Side-chain swaps in a nanobody against a phage tail protein

The target is a phage tail protein from Escherichia coli, or possibly one domain of it: SHRALSEHKTLSVSWSHYHSLRVFTCDFKVEANERDSFEKFLARHEGYKSFFWRPPGINRKIRVVCRTWSATEHITYTDFSCQFDEVVI

The starting binder is a nanobody (VHH): QVQLQESGGGLVQAGGSLRLTCALSERISSAISYGWFRQPPGKEREFVASLIRFGGITHYTDSVKGRFTISRDNAENTLYLQMNSLKTEDTAVYYCAASDDGFYISDGDDAYWGQGTQVTVSS

Modelled complex:
């Protein structure tokens, strides 16, 4: 498998391959006033609807599904730990 | 009705600065990707800058890096493009765009577009 690590102040991404498709582990640091909007975006995809994404360090769009996520609340921000699975549609 | 409205365009001398504003209607309050595009006279519309709401990632076309800054005011539901050190080749109609369909924005059918604002840079 191939793994690339990209870090920004508010987003960390690593990934590996599974059967020629990529599985991304994404950690978003989302400020408190944006938490509900982030959660609404993930929730309206219901764990199976795909969306486009241009991962940090990969200069093209791909289509992914986020089946589950977890959140850790801090005083001024929330850490969202998401797994984005690459799909072909 | 109008879901995105640009303003702040005008005539400015080379080397000057201008700030474009894009008012986003409440109908697109679920947007997570934002961008500025421009159409120079006689040319196709081209990408200028983008901002992803979560993660704060910005991307700029090479010709504007270091001169233009995209930003957003969440409380005012407003997108900005601060343009410094303007050059005559920056003359164009500037469009803002927003998408609720992913962490990506392009010149395509899955984005909402404004009507554009003219920026003219004189020498």
């Amino acid at each position: 498998s191939h793994r690339a690590l990209s870090e920004h102040k508010t987003l960390s991404v690593s990934w590996s391959h599974y059967h020629s498709l990529r599985v991304f582990t994404c950690d978003f640091k989302v400020e408190a006033n944006e938490r509900d909007s982030f959660e609404k975006f993930l929730a309206r995809h219901e764990g199976y609807k795909s969306f486009f994404w241009r991962p940090p360090g990969i200069n093209r769009k791909i289509r992914v599904v986020c089946r589950t996520w977890s959140a850790t609340e801090h005083i001024t921000y929330t850490d969202f730990s998401c797994q984005f699975d690459e799909v072909v549609i | 009705q109008v879901q995105l409205q640009e303003s702040g365009g005008g005539l400015v001398q080379a080397g000057g600065s201008l700030r474009l504003t894009c008012a986003l209607s409440e109908r697109i309050s679920s947007a997570i990707s934002y961008g500025w595009f421009r159409q120079p006279p006689g040319k196709e519309r081209e990408f200028v800058a983008s901002l992803i709401r979560f993660g704060g990632i910005t991307h700029y076309t090479d010709s504007v890096k270091g001169r233009f800054t995209i930003s957003r005011d969440n409380a005012e539901n407003t997108l900005y493009l601060q343009m410094n050190s303007l050059k005559t080749e920056d003359t164009a109609v500037y469009y803002c765009a927003a998408s609720d369909d992913g962490f990506y924005i392009s010149d395509g059918d899955d984005a909402y577009w404004g009507q554009g604002t003219q920026v003219t840079v004189s020498s």

The site on the target combines a helical stretch bearing E34, S37, F38, F41 and R44 with strands bearing L11, F28, V30, F51, F52, W53 and F84. Nearby target loops supply T10 and the positively charged R54 and K61. Both chains are numbered sequentially, without an antibody numbering scheme.

Every structure and outcome here is computed, and none comes from an assay. Each variant is made from the best design so far, called the parent, and every swap is in the binder.

What does F54→N, in CDR2, do to the predicted strength of the complex?

Result: It weakens it greatly, and the parent stays. Binder F54 rests against target V30, E34, S37 and F38, whereas the variant cannot be placed reliably on the target. Small, polar asparagine is probably a poor replacement for a ring on this partly greasy surface.

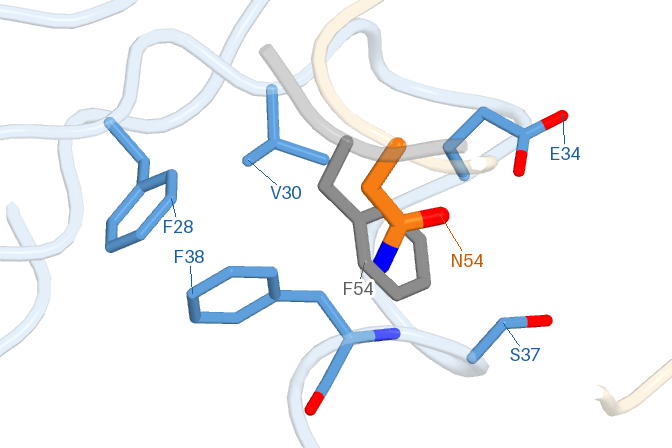
F54→N laid onto the parent's pose near target F28, V30, E34, S37 and F38, with the old side chain gray, the new one orange and target residues blue. Each close-up shows one of several predicted models, with close polar atoms joined by dashes; the text goes by what most predictions agree on, which may be fewer bonds.

In the model, do S30→Q in CDR1 and Y104→D in CDR3 together tighten or loosen the complex?

Result: They loosen it, and neither is kept. Binder position 30 only grazes target R44 either way. Binder Y104 lies against target F52, R54 and K61; aspartate trades F52 for target W53 and forms a salt bridge with R54. Binder D107 and D109 gain salt bridges to target K61, and binder S106 gains a hydrogen bond to target R54 as binder H59 loses contact with it. The new polar contacts may not repay the lost aromatic packing, though the swaps are not tested separately.

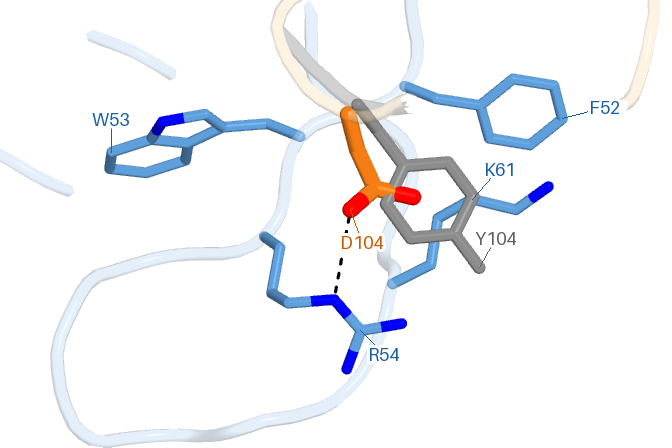
Y104→D beside target F52, W53, R54 and K61.

Does I32→T, in CDR1, bring stronger predicted binding than the parent's?

Result: Yes, and this variant becomes the parent. Both isoleucine and threonine lean on target F41. Threonine keeps a branched shape while being smaller and more polar, but the contacts do not explain the gain.

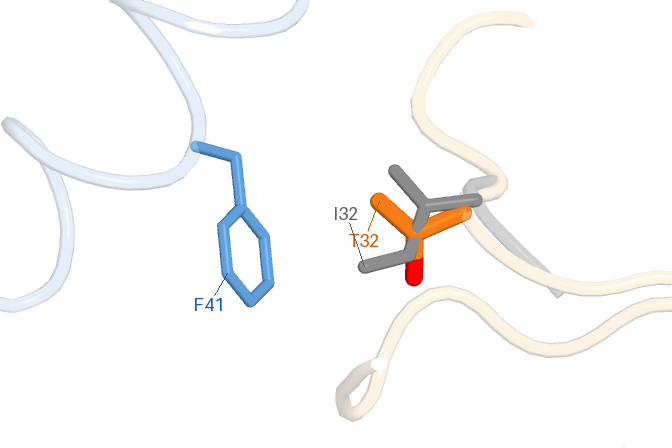
I32→T beside target F41.

Would the variant with D100→E, in CDR3, be expected to bind less well than the parent?

Result: No, about as well, and D100 stays. Both residues make a backbone hydrogen bond with target R44, so lengthening the acidic side chain by a carbon seems to matter little.

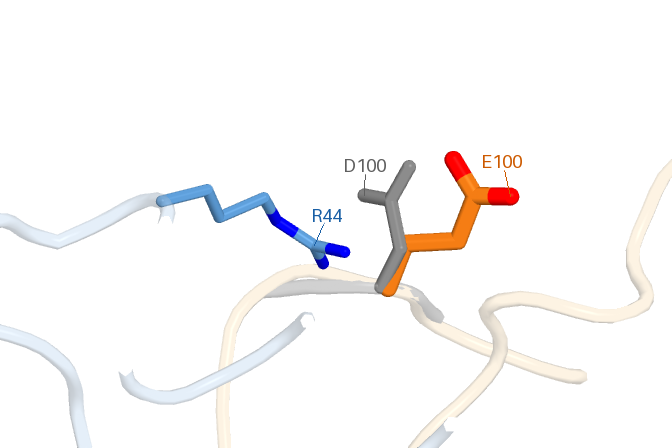
D100→E beside target R44.

What does F54→I do to the strength of the modelled complex?

Result: It weakens it sharply, so F54 remains. The parent's ring touches target E34, S37 and F38, while the variant has no dependable pose. Isoleucine is hydrophobic yet fares poorly, as asparagine does, suggesting that the ring's size or flatness matters.

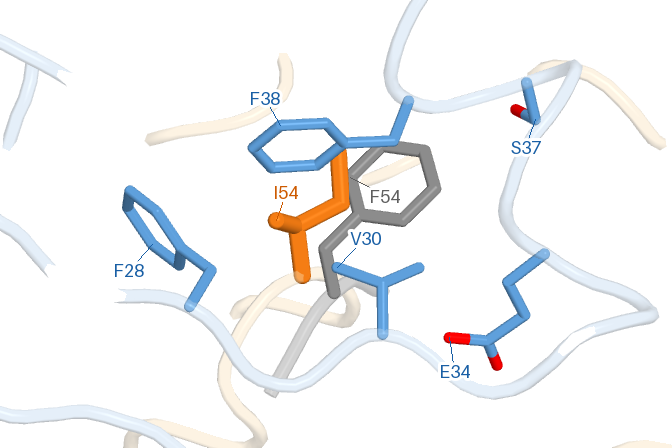
F54→I among target F28, V30, E34, S37 and F38.

Does R53→P, in CDR2, tighten or loosen the computed complex?

Result: Neither to any notable degree, and the parent stands. Binder R53 makes a salt bridge with target E34 and a hydrogen bond to target S37; proline simply sits against E34. Binder N74 also loses its hydrogen bond to E34, while binder F54 gains contact with target V30, and binder F103 with target F38. Added packing may offset the lost polar bonds, or those bonds may be worth little.

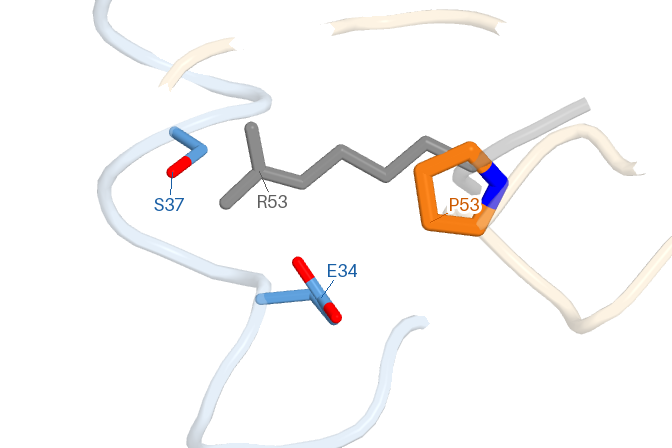
R53→P beside target E34 and S37.

Does A31→I, in CDR1, lead to stronger predicted binding?

Result: No, predicted binding weakens, and the swap is dropped. Neither residue makes lasting contact with the target. The larger side chain might disturb its own loop, but the contacts give no explanation.

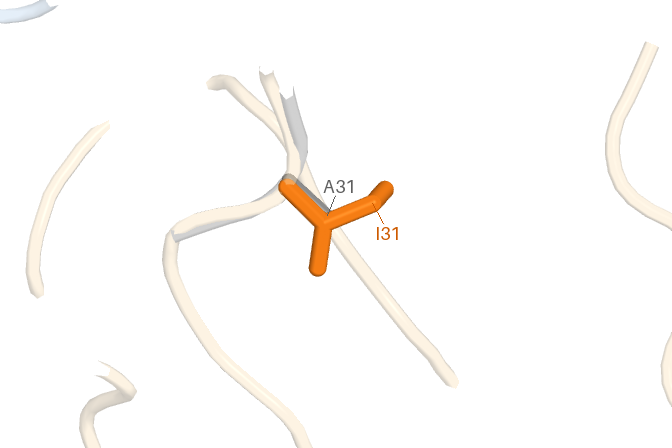
A31→I, with no target residue near enough to draw.

Would the variant with F103→T, in CDR3, bind less well in the model?

Result: Yes, far less well, and F103 is retained. Its ring nestles among target F28, F41, F51, W53 and F84, while its backbone hydrogen-bonds to the backbone of target F52 and R54. With threonine, no convincing arrangement emerges. A short polar side chain presumably leaves this aromatic pocket unfilled.

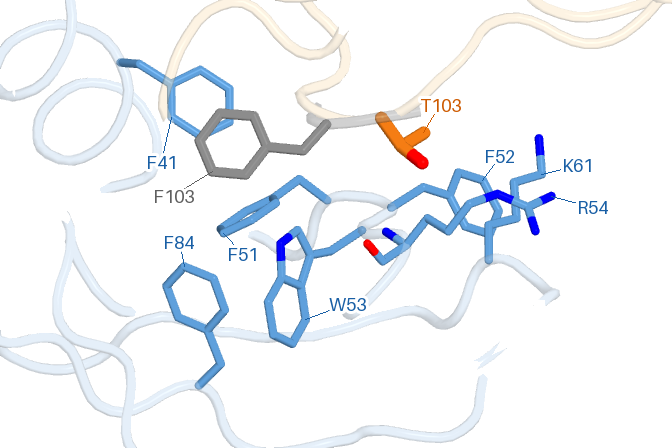
F103→T among target F41, F51, F52, W53, R54, K61 and F84.

What does S99→A, in CDR3, do to the computed strength of the complex?

Result: Nothing notable, so the parent is unchanged. Neither residue engages the target steadily, and the serine hydroxyl appears dispensable.

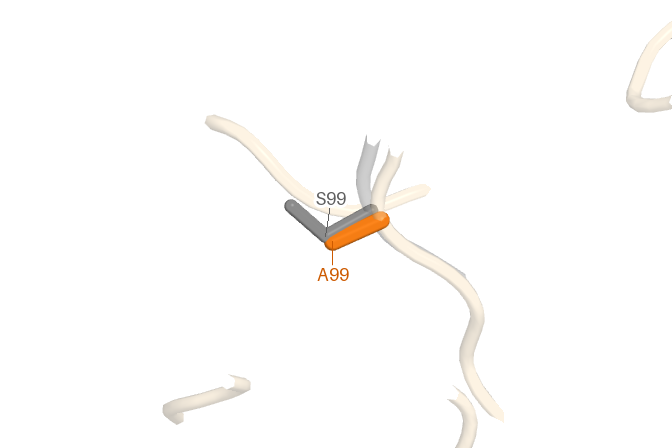
S99→A, with no target residue close enough to show.

In the model, does I57→N in CDR2 tighten or loosen the complex?

Result: It tightens it, and N57 joins T32 in the new parent. Isoleucine touches target H8 and L11, whereas asparagine lies against target P56. Binder F54 gains target F28 and leaves target E34, and binder N74 moves its hydrogen bond from target E34 to E31. The benefit may come from this wider resettling as much as from asparagine's own contact.

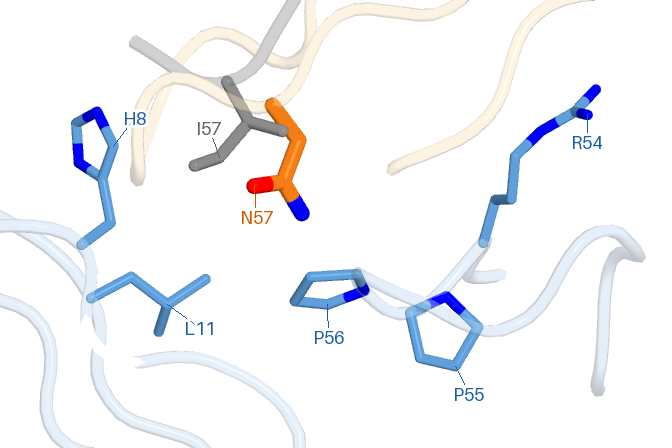
I57→N near target H8, L11, R54, P55 and P56.

On this new parent, does A31→I bring stronger predicted binding?

Result: No, it is again predicted to bind more weakly, and alanine stays. Position 31 still has no stable target contact, but binder F54 loses target F28, and binder N74 returns from target E31 to E34. A penalty on both parents suggests that isoleucine here disturbs the interface indirectly.

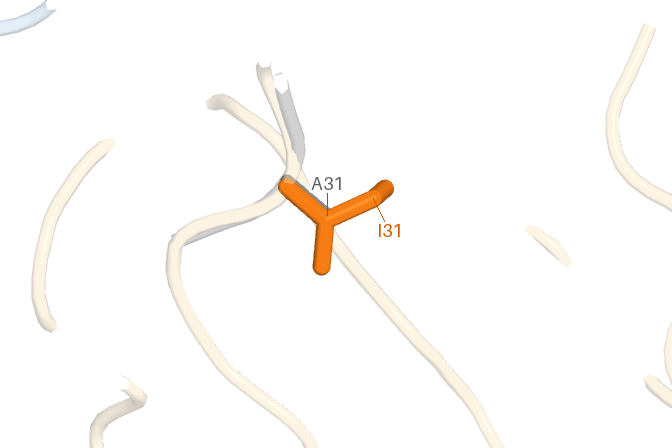
A31→I, again without a target residue in drawing range.

Would the D100→W variant be expected to bind less well than the parent?

Result: Yes, much less well, and it is set aside. Binder D100 has its backbone hydrogen bond with target R44, while the variant finds no trustworthy pose. Since glutamate is tolerated, the likely trouble is tryptophan's bulk, the loss of negative charge near the arginine, or both.

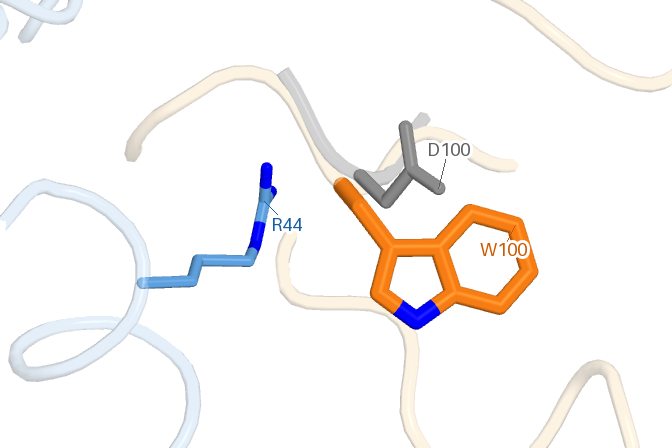
D100→W beside target R44.

What do R53→W and D100→E together do to the predicted strength of the complex?

Result: They weaken it greatly, and neither goes forward. In the parent, binder R53 bonds to target E34 and S37, and binder D100 to target R44; the variant's placement is too uncertain to read. D100→E alone is neutral on an earlier parent, so suspicion falls on the tryptophan. Because proline is tolerated at binder position 53, bulk seems a likelier cause than lost charge, although R53→W is not tested alone.

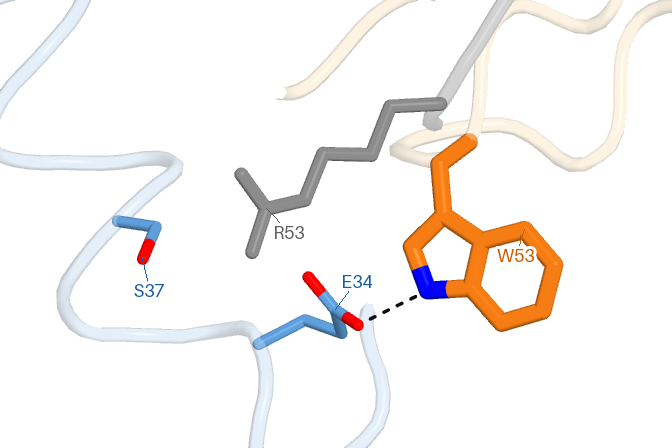
R53→W beside target E34 and S37.

Do G55→A in CDR2 and F103→I together tighten or loosen the modelled complex?

Result: They loosen it severely, and the parent stays. Binder G55 makes a backbone hydrogen bond with target T10, and binder F103 fills the aromatic pocket; the variant has no reliable pose. Isoleucine, branched next to the backbone, may fit the pocket badly, or alanine may strain the loop. This pair cannot separate the possibilities.

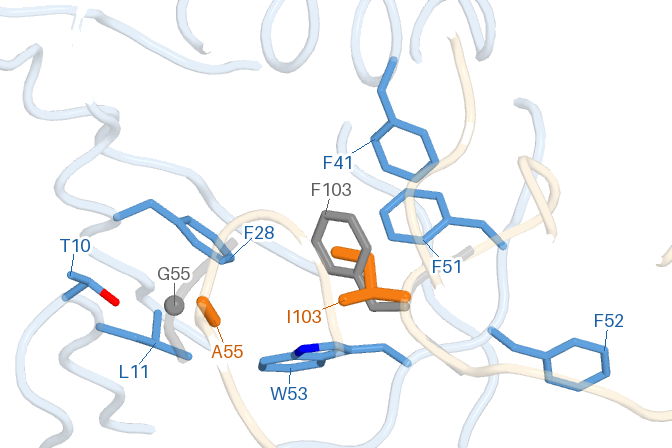
F103→I and G55→A near target T10, L11, F28, F41, F51, F52 and W53.

Do G55→S and F103→L behave like that pair, or does a lone swap matter more? First take F54→M: does it bring stronger predicted binding than the parent's?

Result: No, F54→M weakens predicted binding greatly and is discarded. Binder F54 here touches target F28, S37 and F38, and with methionine the model settles on no clear complex. Even a long, flexible hydrophobic chain is no substitute, which strengthens the inference that this spot favors an aromatic ring.

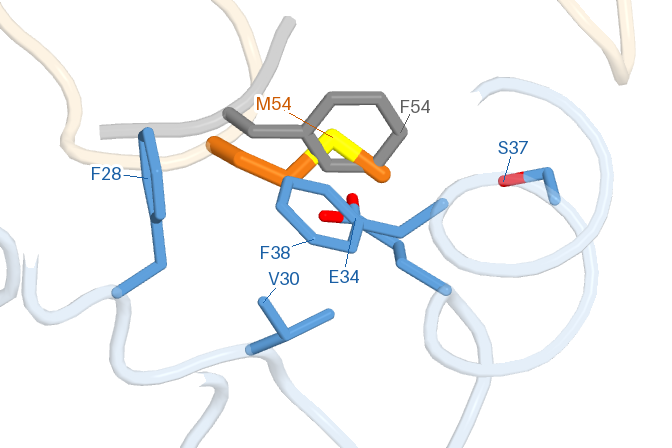
F54→M among target F28, V30, E34, S37 and F38.

Would the variant with G55→S and F103→L bind less well in the model?

Result: No, about as well, and the parent is retained. Serine keeps the backbone bond with target T10 and adds contact with target L11 and F28. Leucine keeps target F41, F51, W53 and F84 and the backbone bond to F52, but loses F28 and the bond to target R54. Binder F54 trades target F28 for E34, binder Y104 gains target W53, and binder N74 loses its bond to target E31. Leucine may suit the pocket better than isoleucine or threonine, though a gain from serine could hide a cost.

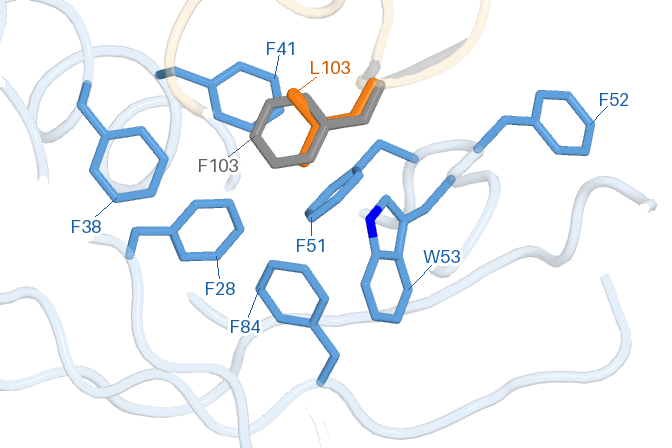
F103→L among target F28, F38, F41, F51, F52, W53 and F84.

What do G55→Y in CDR2 and S106→D in CDR3 do to the predicted strength of the complex?

Result: They strengthen it, and both are kept. Tyrosine preserves the backbone bond with target T10, lies against target T10, L11 and F28, and hydrogen-bonds to target W53. Binder S106 has no steady partner, whereas aspartate forms a salt bridge with target K61. Binder H59 gains a hydrogen bond to target R54, and binder Y104 reaches target W53. Binder F54 trades target F28 for E34, and binder N57 leaves target P56. Covering a hydrophobic patch and pairing a charge could both help, but neither swap can be credited alone.

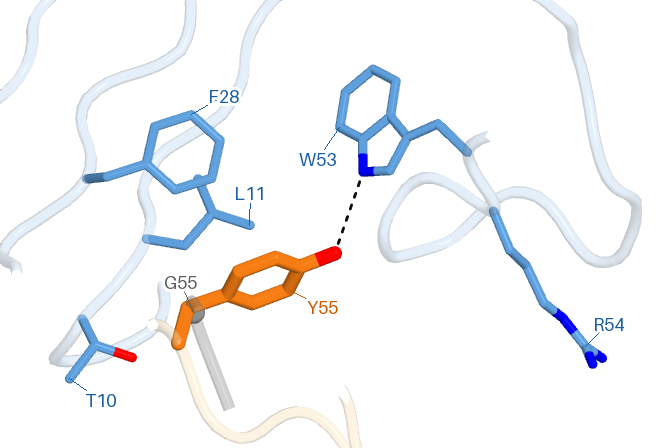
G55→Y among target T10, L11, F28, W53 and R54.

This variant is the best overall. It carries I32→T, G55→Y, I57→N and S106→D, has a confidently modelled interface, and is predicted to bind far better than the starting design.

Its sequence is: QVQLQESGGGLVQAGGSLRLTCALSERISSATSYGWFRQPPGKEREFVASLIRFYGNTHYTDSVKGRFTISRDNAENTLYLQMNSLKTEDTAVYYCAASDDGFYIDDGDDAYWGQGTQVTVSS

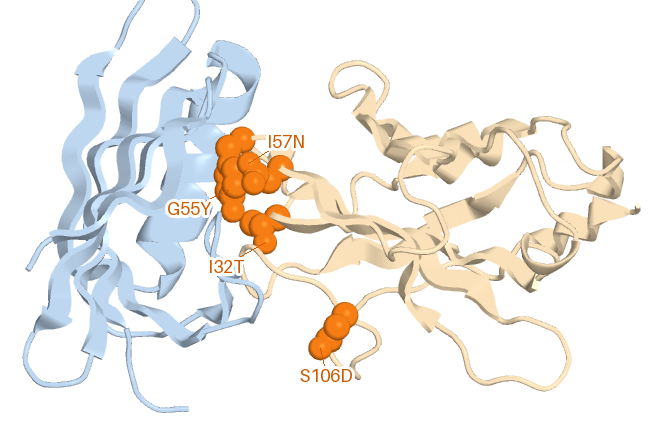
The whole final complex, with the target pale blue, the binder pale orange and side chains that differ from the start as orange spheres.

What, then, does this target want from a binder? The predictions favor phenylalanine at binder position 54, against the target's helix, and at 103, in its aromatic pocket, where leucine is tolerated alongside S55. They favor binder Y55 over target L11 and F28, together with binder D106 facing target K61. They also prefer polar threonine at 32 and asparagine at 57 to isoleucine, and support keeping a small residue at 31, an acidic one at 100 and probably tyrosine at 104.

The predictions disfavor asparagine, isoleucine or methionine at binder position 54, threonine and probably isoleucine at 103, isoleucine at 31, and tryptophan at 100 and probably at 53. Salt bridges alone are a poor guide to predicted binding here: that of binder R53 can go with little change, and new ones look most useful when the aromatic packing stays intact.